The target was a sensory transduction histidine kinase from Methanosarcinaceae.

Target sequence: MKTHRISTTISDKHWELLKKHAEKHETQQKALELALENLDNISRQIPELTLEEKYWMRLRRAKSLVIIEKNAFKLLIETADIQLLSELFTRDKTIEYTIELYFQKSLEECSLKEIVNGLIVNLNITNWLDTIDDKDCGSHYKLIITHDLGFTFAKLLTILIGNMFKNNGIKVESIYSTKTIFTKIFKNQ

Starting minibinder: EEKYRYDKKHLGPFAAVFLSFFGDDDDLDDIDDLDEEELEELAEEYADDIAEYFDDGDDVYVNRN

Structure prediction before any mutation:
Amino acid sequence: MKTHRISTTISDKHWELLKKHAEKHETQQKALELALENLDNISRQIPELTLEEKYWMRLRRAKSLVIIEKNAFKLLIETADIQLLSELFTRDKTIEYTIELYFQKSLEECSLKEIVNGLIVNLNITNWLDTIDDKDCGSHYKLIITHDLGFTFAKLLTILIGNMFKNNGIKVESIYSTKTIFTKIFKNQ
Amino acid sequence: EEKYRYDKKHLGPFAAVFLSFFGDDDDLDDIDDLDEEELEELAEEYADDIAEYFDDGDDVYVNRN
């Protein structure tokens, strides 16, 4: 079997990983060969990731989210203390954090348009909604949200969106009912 | 927080509020200048579109942050 010699340097973190896996897989050579085979398999299965898929991988690595079946989520929301939930999510700045993670910059560096777009991306990737549409109306942005999670969810989401914008000095007005949320997001204070 | 009952056939006092959220922005830039008759007429133009988002008898809430 023909072999090749390589000489390179790696960080202390990756050196510890190499030692760990070399011990498990008998040699450094076998550990490296397995790592390259795994890397090649990942590349063939997912040869190119979209921006949204990269965002989802960041969310997963952050370990701040769980996956739940949609009907179970609907039941949990319908029976939940939404006042307490809204206070928790608002206090923890959950929406703001996800926008910052998406753009890889602080919310203070984001334009209003970026904040609106980051909100839309977050809501789309979570599978909470049926549709979300936005329009630039000159003096404001308009969001139209439809969903099938019931009135309690509509109320909770309206509160969360309103609190996020209010806490960042942005005026909003909303109309909501069982299956629909409309939000006006004003460009001027 | 304001509360309304959606009635597909009689938008009533809800008409102006909904038109500010739903209608075409070019048509609604000056909604405050419309009288009651003009508002009802414009709301009738949007009535079928509005019905896609609300069910008869639904409670509808308006939140002005």

All structures and binding outcomes here were computed, not measured.

## Phe21Asn + Tyr53Asn

The binder variant Phe21Asn + Tyr53Asn was predicted to bind far more weakly than the starting sequence, which remained the parent. Both rings had projected from binder helices: Phe21 against target residues Glu173 to Ile175, Phe182 and Lys184, and Tyr53 against target Ile144, Thr146, Thr180 and Phe182. The variant could not be placed reliably, probably because small, polar asparagines could not cover that surface.

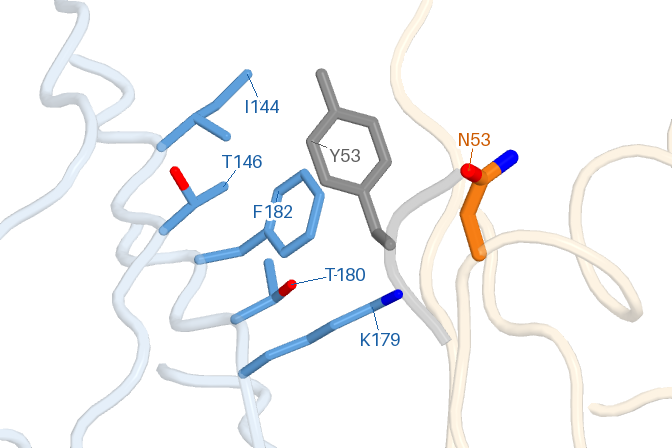
Tyr53Asn laid onto the parent's pose near target Ile144, Thr180 and Phe182, with the old side chain gray, the new one orange and target residues blue. These views use one predicted model apiece and draw its polar contacts as dashes; the text goes by what most predictions agree on, which may be fewer bonds.

## Phe18Asn + Asn65Leu

With Phe18Asn + Asn65Leu, the binder was predicted to bind much more weakly. Its helical Phe18 had only grazed target Ile175, while its terminal Asn65 had paired backbones with target Val172. No dependable pose emerged to show which replacement mattered.

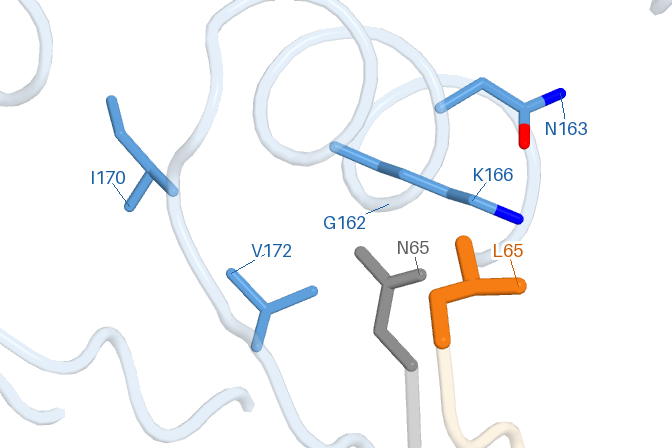
Asn65Leu near target Gly162, Lys166 and Val172.

## Asp27Glu

Asp27Glu left predicted binding essentially unchanged. Neither acid made lasting contact with the target from this binder loop.

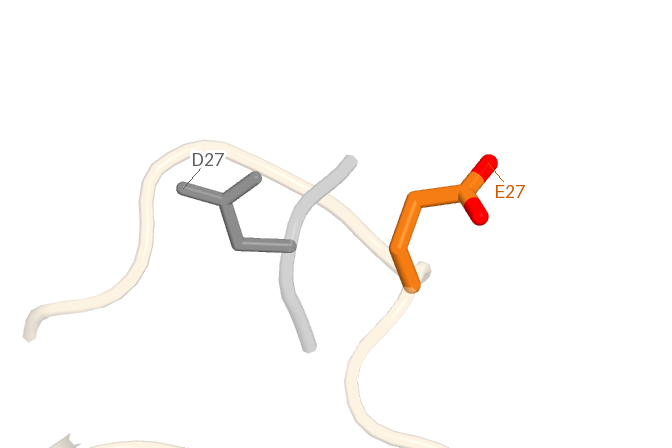
Asp27Glu, with the parent laid onto the new pose and no target residue close enough to draw.

## Asp55Gln + Asp59Met

The Asp55Gln + Asp59Met variant was predicted to bind far more weakly. The binder's loop lost the salt bridge from Asp55 to target Lys179. In its strand, Asp59's backbone hydrogen bond to target Ser177 disappeared, and Met59 leaned on target Ile175, which binder Val60 no longer did. Either disruption could have contributed.

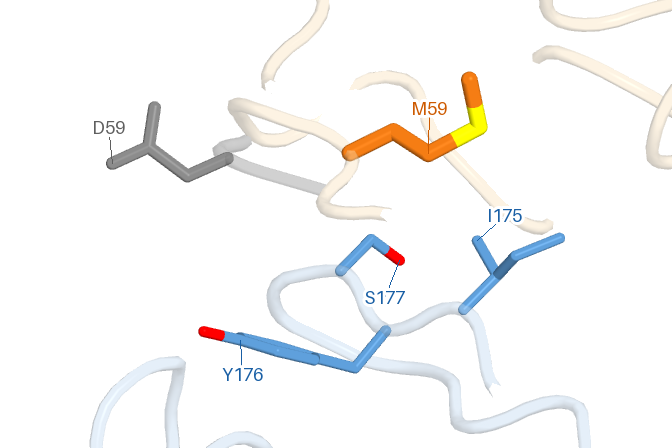
Asp59Met beside target Ile175, Tyr176 and Ser177, with the parent laid onto the new pose.

## Phe18His + Arg64Lys

Carrying Phe18His + Arg64Lys, the binder was predicted to bind much more weakly, and in a different pose. Its Lys64 kept arginine's salt bridge to target Glu173, while His18 lost the light touch on target Ile175. Two setbacks involving polar replacements suggested that Phe18 supported the binder's structure, although neither isolated it.

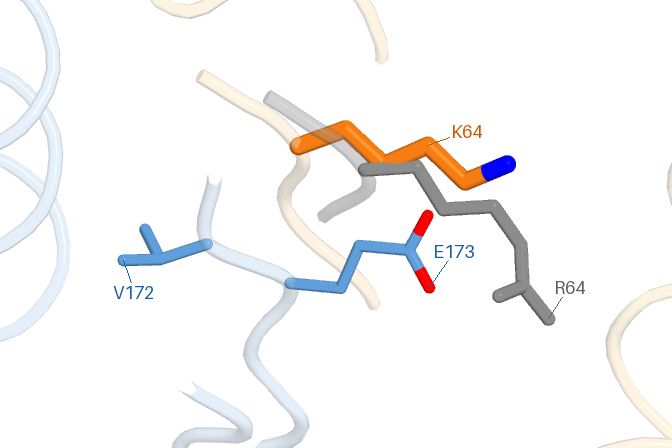
Arg64Lys beside target Val172 and Glu173.

## Asn63Arg + Asn65Met

Predicted binding stayed about level with Asn63Arg + Asn65Met. Both binder positions kept their backbone pairing, while Arg63 reached target Thr158 and Met65 lay against target Gly162, Asn163 and Lys166. Losses elsewhere, including the salt bridge from binder Arg64 to target Glu173, may have offset those additions.

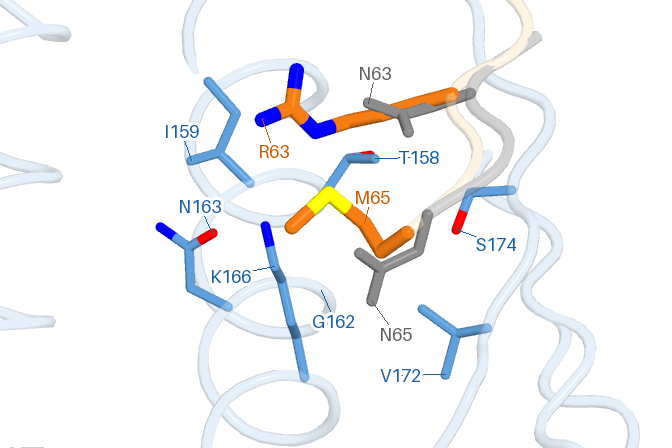
Asn63Arg + Asn65Met near target Thr158, Lys166, Val172 and Ser174.

## Phe22Ile + Tyr53Asn

Phe22Ile + Tyr53Asn gave a variant predicted to bind far more weakly, with no trustworthy pose. Both original binder rings had rested on target Phe182. As in the first variant, stripping aromatic cover from this patch seemed costly, though Tyr53's own share remained unknown.

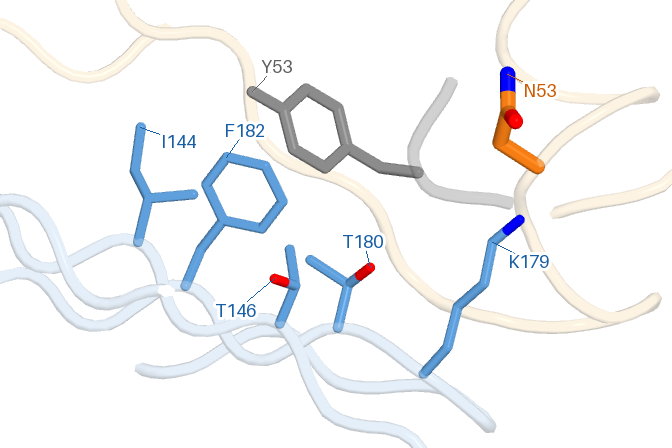
Tyr53Asn laid onto the parent's pose beside target Ile144, Thr146, Thr180 and Phe182.

## Asp58Pro

The Asp58Pro variant was predicted to bind more weakly. Binder Asp58 had brushed target Ser177 and Thr178, whereas proline made no lasting contact. New contacts appeared elsewhere, but proline's constrained backbone and missing amide hydrogen may have suited this strand poorly.

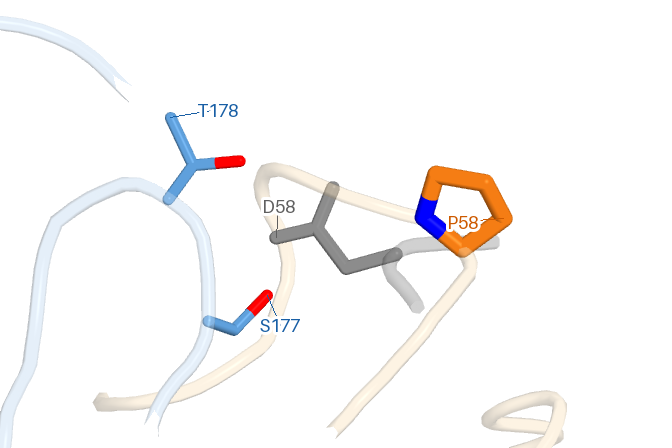
Asp58Pro beside target Ser177 and Thr178.

## Ser20Thr

With Ser20Thr, the binder was predicted to bind more tightly, and this became the parent sequence. Serine had only skimmed target Lys184, but threonine formed a backbone hydrogen bond to it. Binder Asp25 also gained hydrogen bonds to target Ser139 and His140. The extra methyl group perhaps acted indirectly, adjusting the helix and the following loop.

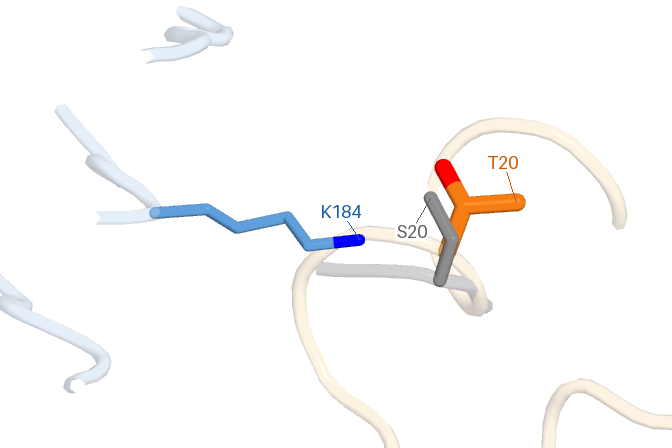
Ser20Thr beside target Lys184.

## Phe14Leu + Phe22Tyr

The Phe14Leu + Phe22Tyr variant was predicted to bind more tightly, and both helix replacements joined the parent sequence. Binder Leu14 touched target Ile175 more lightly than phenylalanine had. Tyr22 preserved the contact with target Phe182 and a backbone hydrogen bond to target Lys142.

Elsewhere, binder Asp55 settled against target Lys179 and binder Asp58 hydrogen-bonded to target Thr178, while binder Asp25 and Tyr53 lost some contacts. These mixed shifts singled out neither replacement.

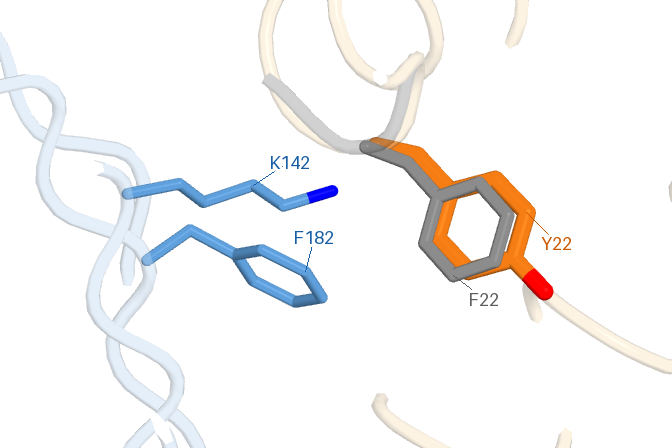
Phe22Tyr beside target Lys142 and Phe182.

## Val17Glu + Glu52Gln

Val17Glu + Glu52Gln made little difference to predicted binding. Binder position 17 still just grazed target Ile175, and position 52 traded a backbone hydrogen bond to target Lys179 for a faint contact. Both helical sites appeared tolerant of these charge changes, at least together.

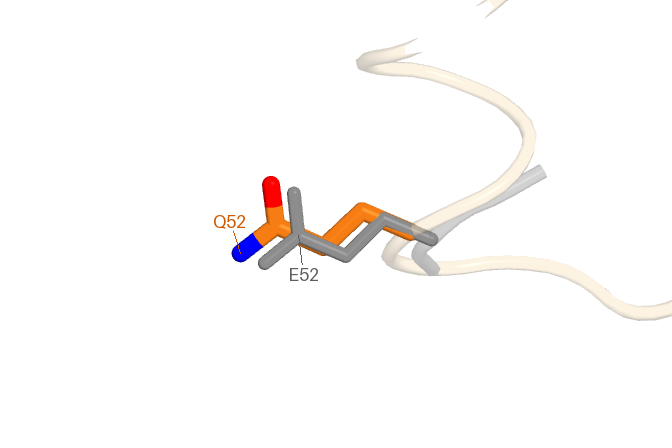
Glu52Gln, with no target residue near enough to show.

## Glu52Gln + Asp58Glu

A binder with Glu52Gln + Asp58Glu was predicted to bind about as tightly as the parent sequence, which was retained. Its longer Glu58 rested on target Ser177 and hydrogen-bonded to both that residue and Thr178. However, binder positions 52 and 55 both lost some contact with target Lys179, possibly cancelling any benefit.

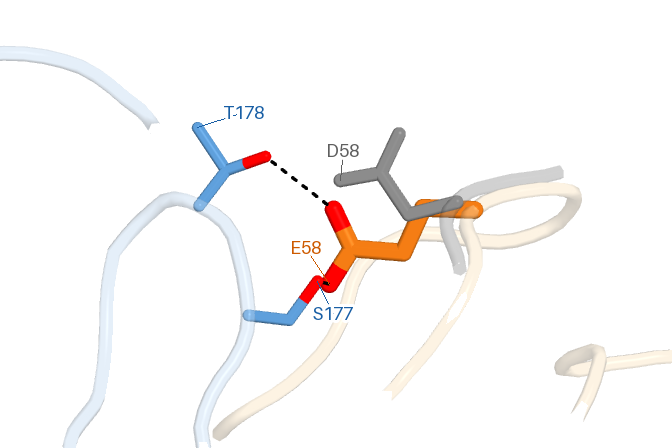
Asp58Glu beside target Ser177 and Thr178.

## Asp56Glu + Asp58Glu

Asp56Glu + Asp58Glu produced a variant predicted to bind more tightly, and both replacements were carried forward. Binder Glu58 again engaged target Ser177 and Thr178, while loop position 56 still had no stable partner. Binder Phe54 exchanged contact with target Ile175 for Tyr176 and Phe182.

Glutamate's reach may have paid off with binder Glu52 intact, or Glu56 may have reshaped the loop. Neither replacement was tested alone.

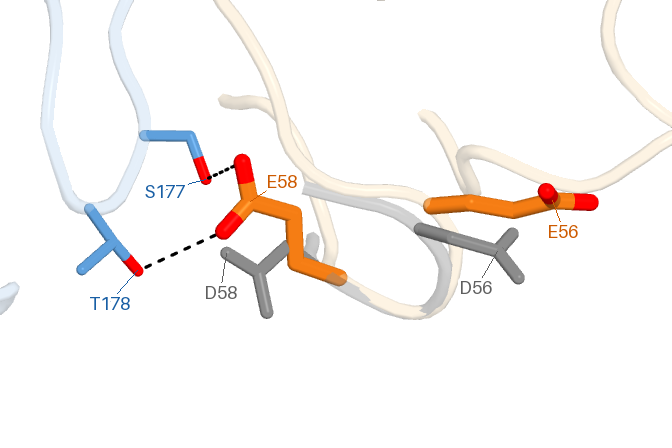
Asp56Glu + Asp58Glu with target Ser177 and Thr178.

## Asp25Tyr + Phe54Tyr

After Asp25Tyr + Phe54Tyr, the binder was predicted to bind more weakly. Its Tyr54 stayed against target Ser177 but lost Tyr176 and Phe182, suggesting that a hydroxyl fitted poorly there. The other loop could also have been responsible: binder Tyr25 lost a slight contact with target Cys137, and binder Asp24 lost its salt bridge to target Lys142.

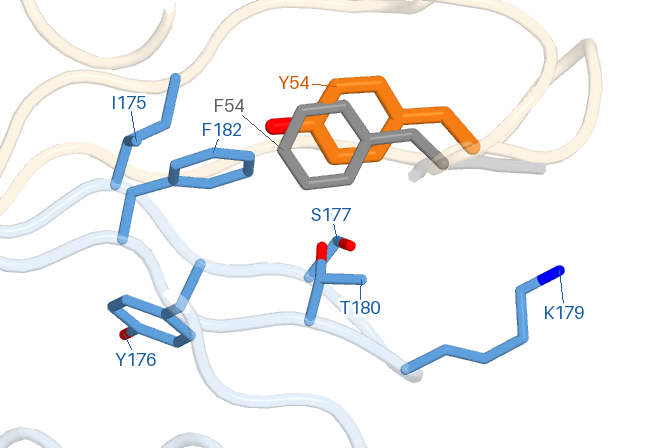
Phe54Tyr near target Tyr176, Ser177 and Phe182.

## Val17Glu + Gly23Leu

Predicted binding held steady with Val17Glu + Gly23Leu, and neither replacement was kept. Binder Glu17 had no persistent target contact, and Leu23 only brushed target His140 and Lys142. New contacts from binder Asp24 and Asp25 to target Cys137 brought no evident advantage.

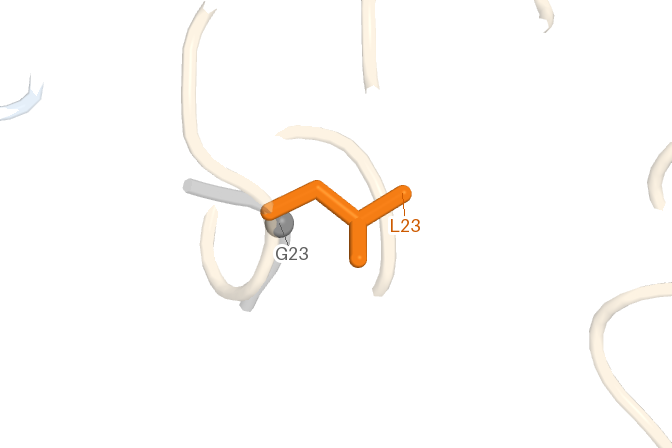
Gly23Leu, with no target residue close enough to draw.

## What the predictions favored

The best design combined Phe14Leu + Ser20Thr + Phe22Tyr + Asp56Glu + Asp58Glu. It was predicted to bind far more tightly than the starting sequence, with a confidently modelled interface.

Final sequence: EEKYRYDKKHLGPLAAVFLTFYGDDDDLDDIDDLDEEELEELAEEYADDIAEYFDEGEDVYVNRN

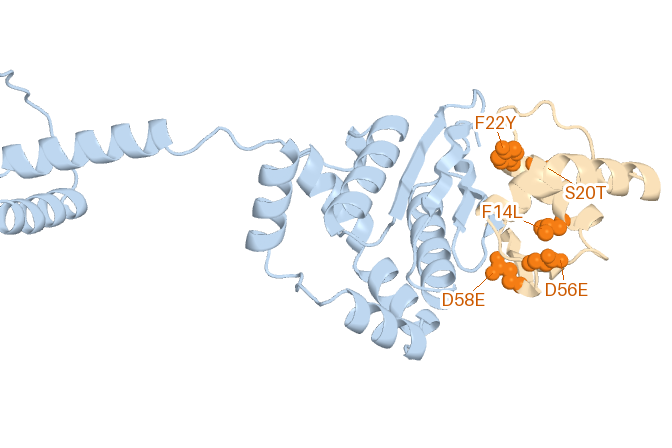
The final complex, with the target pale blue, the binder pale orange and the replaced side chains as orange spheres.

The predictions favored aromatic cover for target Phe182, supplied by binder Phe18, Phe21, Tyr22, Tyr53 and Phe54. Alongside it ran a binder strand, with Tyr61 and Asn63 pairing backbones with target Tyr176 and Ser174, and the nonpolar binder residues Val60 and Val62 covering target Ile175.

Around that core, they favored complementary polar groups. Binder Asp24 met target Lys135 and Lys142, binder Asp26 met target Lys184, binder Asp55 met target Lys179, and binder Arg64 met target Glu173. Threonine at binder position 20 was the only individually isolated gain, while glutamate at 58 was favored together with glutamate at 56.

The predictions argued against proline at binder position 58. From paired replacements only, they also cautioned against removing the core rings, putting polar residues at 18, replacing Asp55 and Asp59 together, or placing tyrosines at both 25 and 54. Extra contacts at the edges did not reliably tighten predicted binding.